# Minibinder design review: TnpV

The target is the TnpV protein of Agathobacter rectalis.

Target sequence: MNMELDYMQSGDYLIPNIVPNQQSNEPLGRMARLHRRWLETKHHGNFTALLMQGVLEDTCLEVGHKAEAEIDRLMEKMMKEENVTEELKRQDQMEWVRQVNNIKARAEEIVLETIVYTL

Starting binder: SDLLPAEDLSNYLNYILKNSPSPEIAAKYFLNAEKNVEEYLKDDPKQREKSRKMMEEIMLKKMKEKYGEEGKKLLEEMIKAQ

All structures and binding outcomes here are computed predictions, and none has been measured.

## Step 1: Tyr40 to Val

Changing binder Tyr40 to Val sends computed binding sharply down. The tyrosine, on helix 2, lies against target Phe47, Leu51 and Leu56, and without it no reliable complex is predicted. Valine is probably too short to cover this hydrophobic patch.

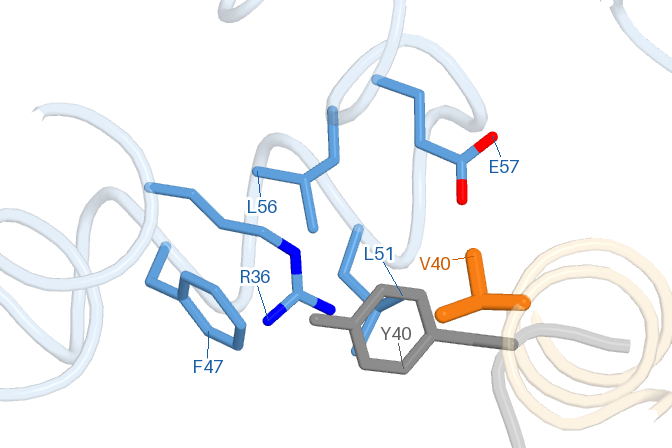
Tyr40 to Val, with the old side chain gray, the new one orange and target residues, including Phe47, Leu51 and Leu56, blue. These views use one predicted model apiece and draw its polar contacts as dashes; only those that persist from model to model count as bonds in the text.

## Step 2: Tyr15 to Asn, Val37 to His

With binder Tyr15 changed to Asn and Val37 to His, predicted affinity decreases greatly. Position 15 loses target Met3, position 37 trades target Leu51 for Met52, and binder Leu3 leaves target Phe47 and Leu51. A polar ring may suit this nonpolar surface poorly, but either replacement could be responsible.

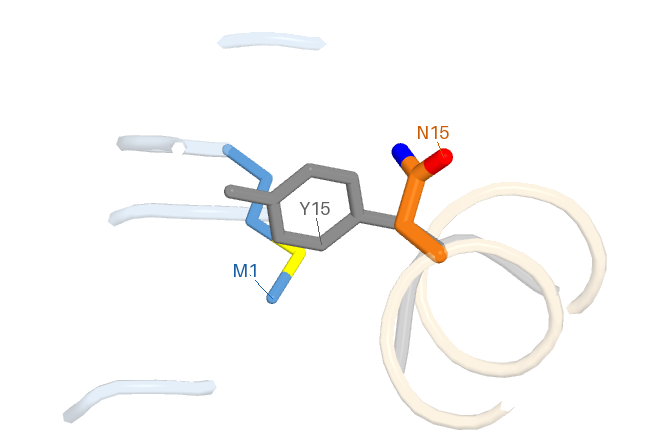
Tyr15 to Asn near target Met1, with the old binder overlaid on the new pose.

## Step 3: Asp8 to Thr, Lys28 to Leu

Binder Asp8 to Thr and Lys28 to Leu together bring computed binding down. Thr8 still meets target Thr48 but lacks the aspartate's hydrogen bond to His44. Leu28 reaches target Tyr13, while the binder shifts and its Tyr12 loses target Ala49. The new contact apparently cannot offset these losses.

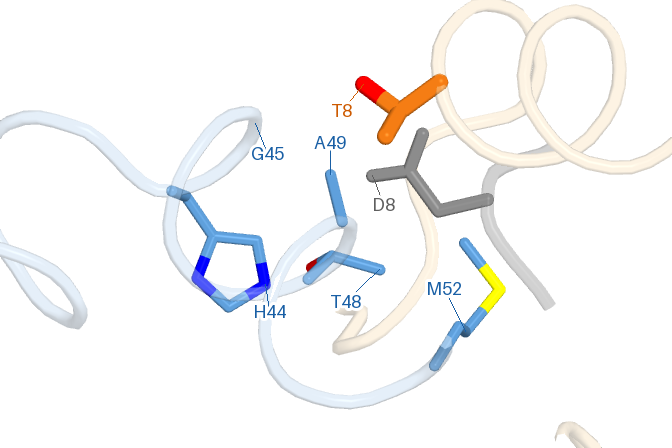
Asp8 to Thr beside target His44, Gly45 and Thr48.

## Step 4: Tyr15 to Lys

The single binder replacement Tyr15 to Lys decreases predicted affinity steeply. The helix 1 tyrosine rests on target Met3, whereas the variant has no dependable placement. A positive charge may be unwelcome among the nonpolar side chains nearby.

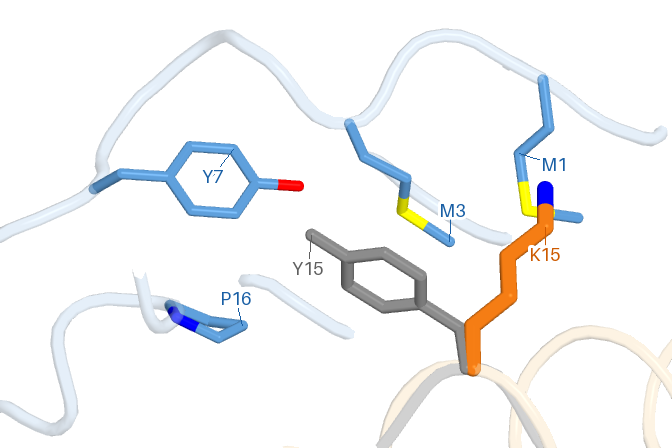
Tyr15 to Lys, overlaid on the baseline pose, near target Met3, Tyr7 and Pro16.

## Step 5: Tyr15 to Ser, Ala33 to Arg

When binder Tyr15 goes to Ser and Ala33 to Arg, computed binding goes far down. The original residues touch target Met3 and Met52 respectively, and the variant finds no convincing fit. Arginine may crowd the space alanine occupies, though its effect is not isolated.

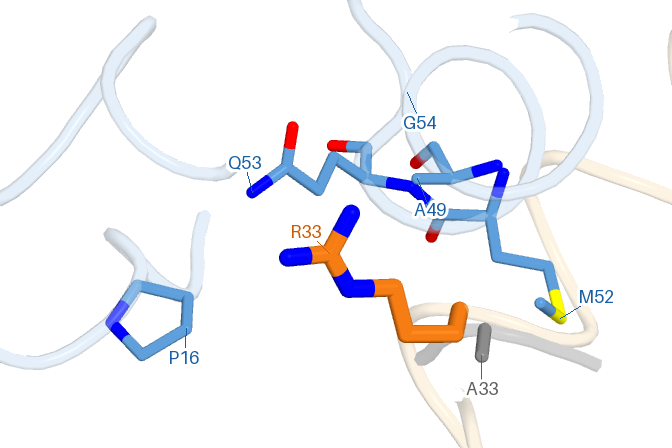
Ala33 to Arg, overlaid on the baseline pose, near target Met52 and Gln53.

## Step 6: Asp8 to Tyr, Asn32 to Trp

Pairing Asp8 to Tyr with Asn32 to Trp in the binder causes a large decrease in predicted affinity. In the baseline, Asp8 hydrogen-bonds to target His44 and Asn32 lies against target Ile18. The variant cannot be placed reliably, perhaps because one or both rings are too bulky.

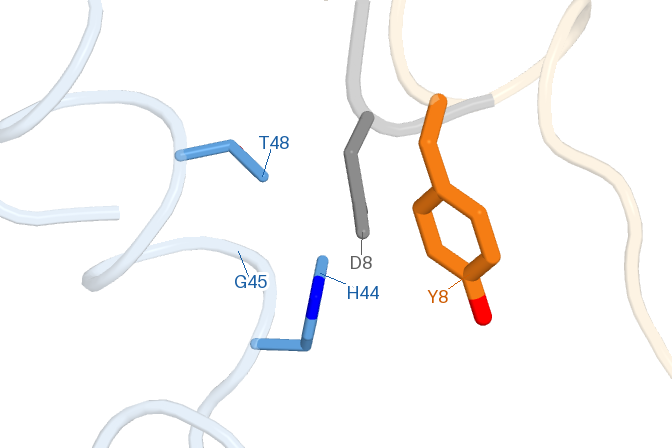
Asp8 to Tyr, overlaid on the baseline pose, beside target His44, Gly45 and Thr48.

## Step 7: Tyr15 to Met, Asn19 to Ile

Binder Tyr15 to Met with Asn19 to Ile leaves computed binding about level. Met15 gives up target Met3 and only grazes Ile18, but Ile19 settles on target Pro16. Binder Pro21 and Ile25 gain target Ile15, and binder Asn32 hydrogen-bonds to the target's Ile18 backbone. Gains and losses seem to cancel, and the starting design remains the baseline.

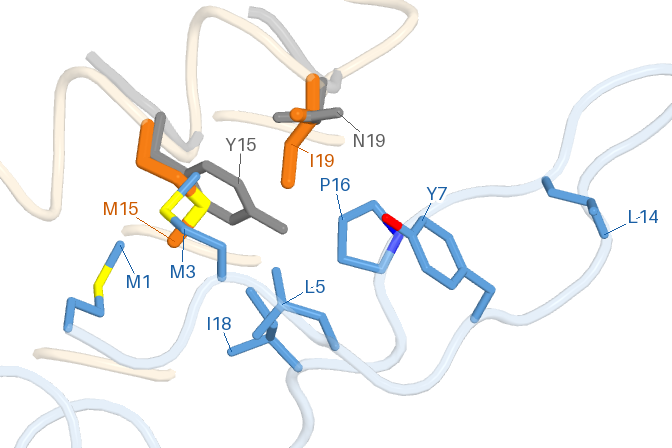
Tyr15 to Met and Asn19 to Ile near target Met3, Pro16 and Ile18.

## Step 8: Leu9 to Phe, Tyr29 to Glu

After binder Leu9 to Phe and Tyr29 to Glu, predicted affinity decreases sharply. Phe9 keeps target Met52, but binder Leu3 loses target Leu51. Where Tyr29 covers target Ile15, Pro16 and Ile18, glutamate merely brushes Asn17. Swapping a ring for a charge on that hydrophobic stretch is the likelier cause, though it is not tested alone.

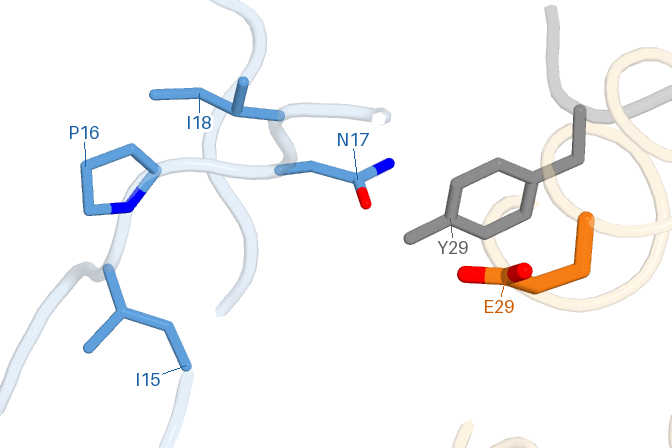
Tyr29 to Glu beside target Ile15, Pro16, Asn17 and Ile18.

## Step 9: Leu9 to Ile

Changing binder Leu9 to Ile increases predicted affinity, and this design becomes the baseline. Both isomers contact target Met52, so the visible difference lies in the binder's opening loop. Its Leu4 gains target Phe47 and Leu51. Its Leu3 gains target Glu40 but loses Leu51 and a backbone hydrogen bond to His44, which binder Pro5 also leaves. Isoleucine branches nearer the backbone and may thereby reseat the loop.

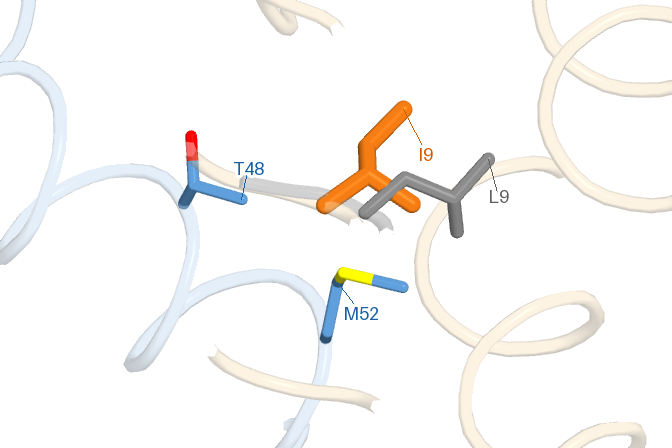
Leu9 to Ile beside target Thr48 and Met52.

## Step 10: Ala33 to Leu, Val37 to Ala

Binder Ala33 to Leu plus Val37 to Ala drives computed binding far down. In the baseline both helix 2 residues touch target Met52, and Val37 also meets target Leu51. No credible complex remains, suggesting that bulk cannot simply move from one helical turn to the next.

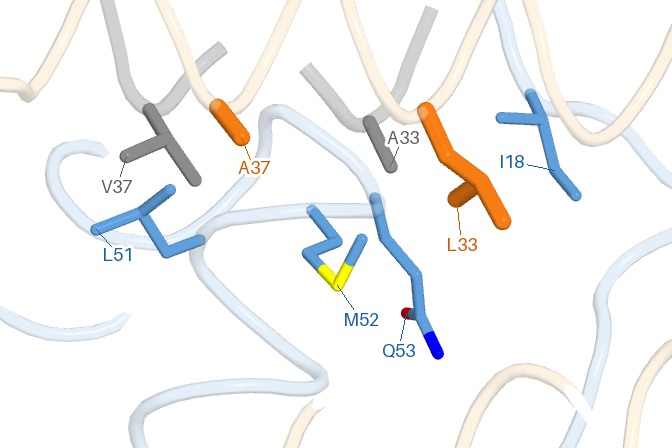
Ala33 to Leu and Val37 to Ala near target Leu51 and Met52.

## Step 11: Leu3 to Val, Ile9 to Val

Shortening binder Leu3 to Val and Ile9 to Val hardly changes predicted affinity, and neither is kept. Val9 still reaches target Met52, while Val3 only skims target Glu40 and Phe47, which leucine contacts fully. Valine shares isoleucine's branching, which may explain the tolerance at position 9.

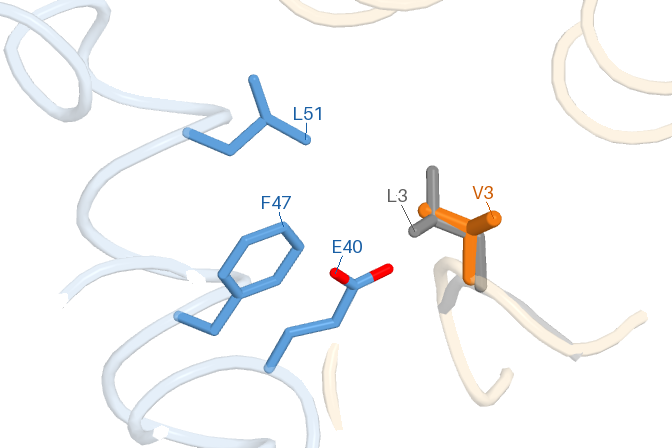
Leu3 to Val near target Glu40, Phe47 and Leu51.

## Step 12: Asp8 to Ser

With binder Asp8 changed to Ser, computed binding holds steady and the baseline stands. Serine retains target Thr48 but loses His44 and Gly45. Binder Pro5 moves against target His44, possibly compensating.

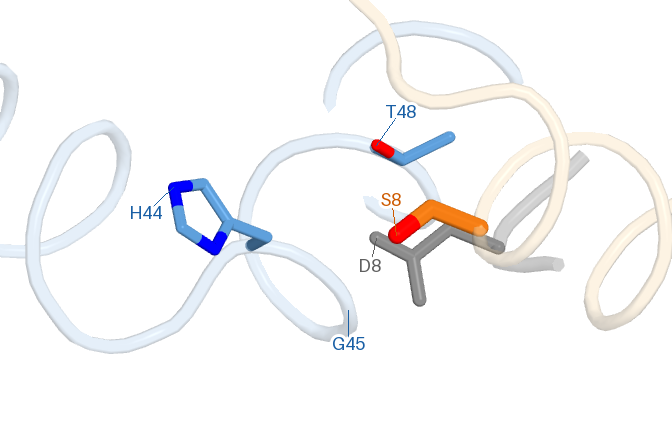
Asp8 to Ser beside target His44, Gly45 and Thr48.

## Step 13: Leu4 to Phe

Enlarging binder Leu4 to Phe decreases predicted affinity. Leucine spans target Phe47, Thr48 and Leu51, while phenylalanine keeps only Leu51. Despite gains elsewhere, binder Val37 loses target Met52 and binder Tyr40 loses target Arg36, so the rigid ring may unsettle helix 2.

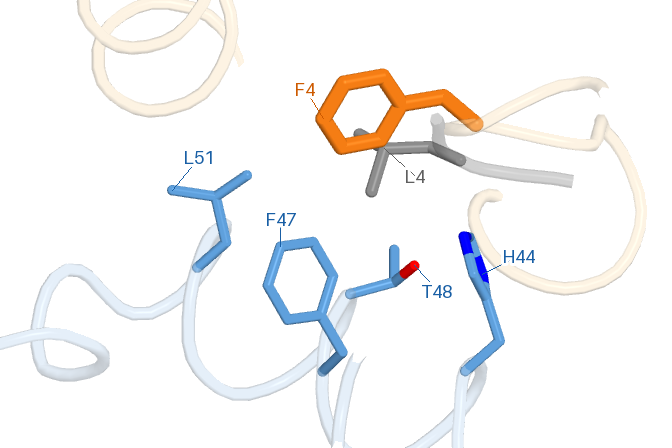
Leu4 to Phe near target Phe47, Thr48 and Leu51.

## Step 14: Asn19 to Ile

On its own, binder Asn19 to Ile leaves computed binding much the same and is not adopted. Position 19 loses target Leu5 and Tyr7, and binder Tyr15 loses its hydrogen bonds to the target backbone at Glu4 and Leu5. These contacts appear to contribute little.

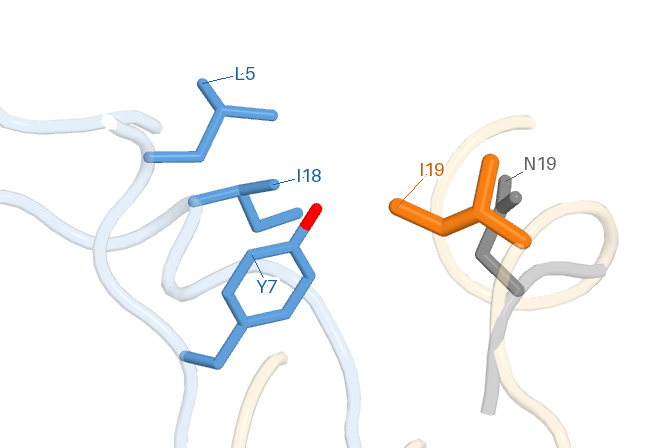
Asn19 to Ile near target Leu5, Tyr7 and Ile18.

## Step 15: Pro5 to Lys, Ile25 to Val

When binder Pro5 goes to Lys and Ile25 to Val, computed binding goes up, and both replacements join the baseline. Lys5 lies against target His44, which proline scarcely reaches, while Val25 withdraws from target Pro16. Binder Leu3 regains its backbone hydrogen bond to target His44, and binder Met55 meets target Met52, although the loop sheds some other packing. Removing proline may free the loop, but neither replacement can be credited alone.

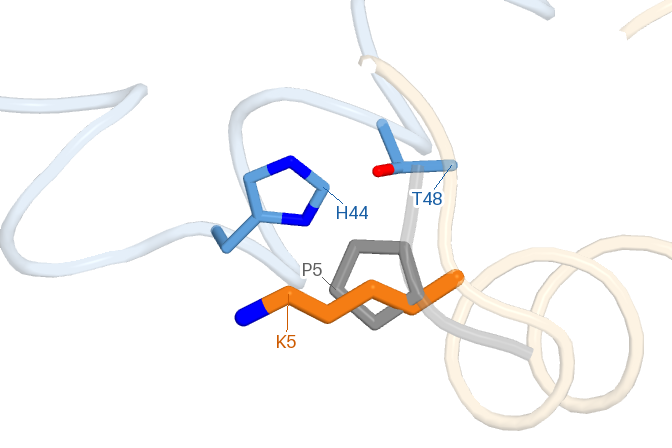
Pro5 to Lys beside target His44 and Thr48.

## Step 16: Tyr15 to Gly, Met59 to Asn

Binder Tyr15 to Gly and Met59 to Asn leave predicted affinity essentially unchanged and are not kept. Glycine forfeits target Glu4 and Leu5, and position 59 loses a faint contact with target Met52. The tyrosine ring looks dispensable in this baseline.

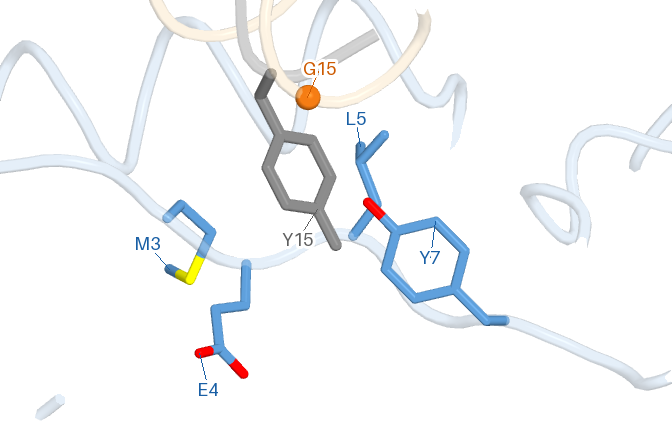
Tyr15 to Gly near target Met3, Glu4 and Leu5.

## Step 17: Asn32 to Gln

Lengthening binder Asn32 to Gln makes little difference to computed binding, so asparagine stays. Glutamine leaves target Ile18 and just brushes Val19, suggesting that this position's packing is not essential.

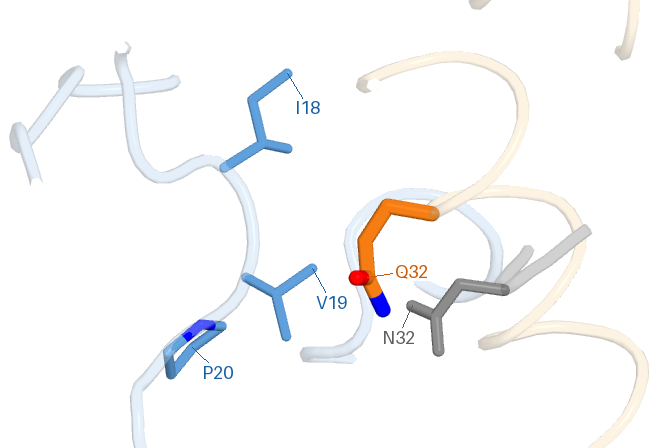
Asn32 to Gln beside target Ile18, Val19 and Pro20.

## Step 18: Tyr12 to Glu

With binder Tyr12 changed to Glu, computed binding goes down. Glutamate still touches target Ala49 and Met52 but loses Gln53, and binder Met55 slips off target Met52. A carboxylate probably covers this largely nonpolar spot less well than a ring.

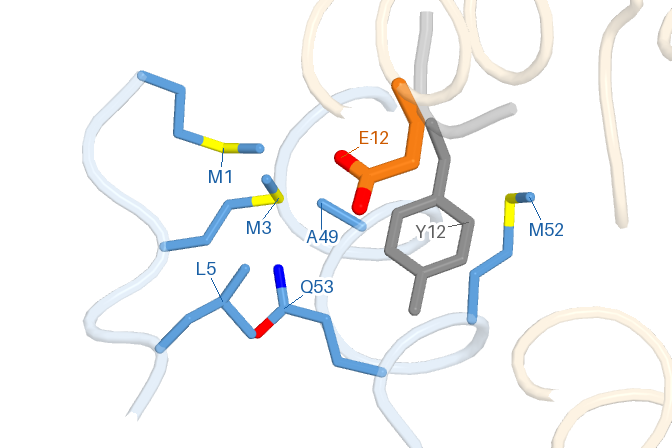
Tyr12 to Glu near target Ala49, Met52 and Gln53.

## Step 19: Tyr15 to Phe

Binder Tyr15 to Phe keeps predicted affinity about the same, and the baseline is retained. Tyrosine contacts target Glu4 and Leu5 and hydrogen-bonds to the latter's backbone. Phenylalanine, lacking the hydroxyl, makes no lasting contact, again implying that these interactions matter little.

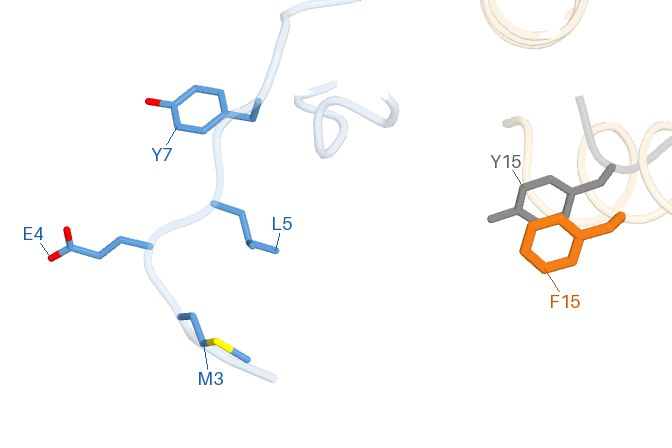
Tyr15 to Phe near target Glu4, Leu5 and Tyr7.

## The final design and what the predictions favor

The best design carries Leu9 to Ile, Pro5 to Lys and Ile25 to Val. Its predicted affinity is far above the starting binder's, and its interface is modelled with confidence.

Final binder: SDLLKAEDISNYLNYILKNSPSPEVAAKYFLNAEKNVEEYLKDDPKQREKSRKMMEEIMLKKMKEKYGEEGKKLLEEMIKAQ

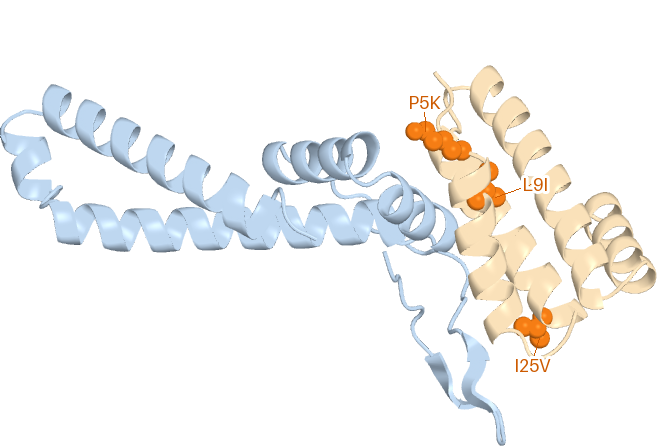
The final complex, with the target pale blue, the binder pale orange and side chains that differ from the start as orange spheres.

The predictions favor close hydrophobic coverage of the target's helical surface around Phe47, Leu51, Met52 and Leu56. On the binder, that means aromatic rings at positions 12 and 40, a beta-branched residue at 9, and leucine over phenylalanine at 4. Paired replacements also argue, less directly, for keeping Ala33 small, Val37 nonpolar and Tyr29 aromatic against target Pro16 and Ile18.

Around target His44, the favored binder offers its Leu3 backbone, Lys5 and a small polar residue at 8, where aspartate and serine fare alike. Binder positions 15, 19 and 32 can lose contacts at little predicted cost. The predictions disfavor lysine at 15, glutamate at 12 and valine at 40, and more tentatively glutamate at 29 and added bulk at 8, 32 or 33.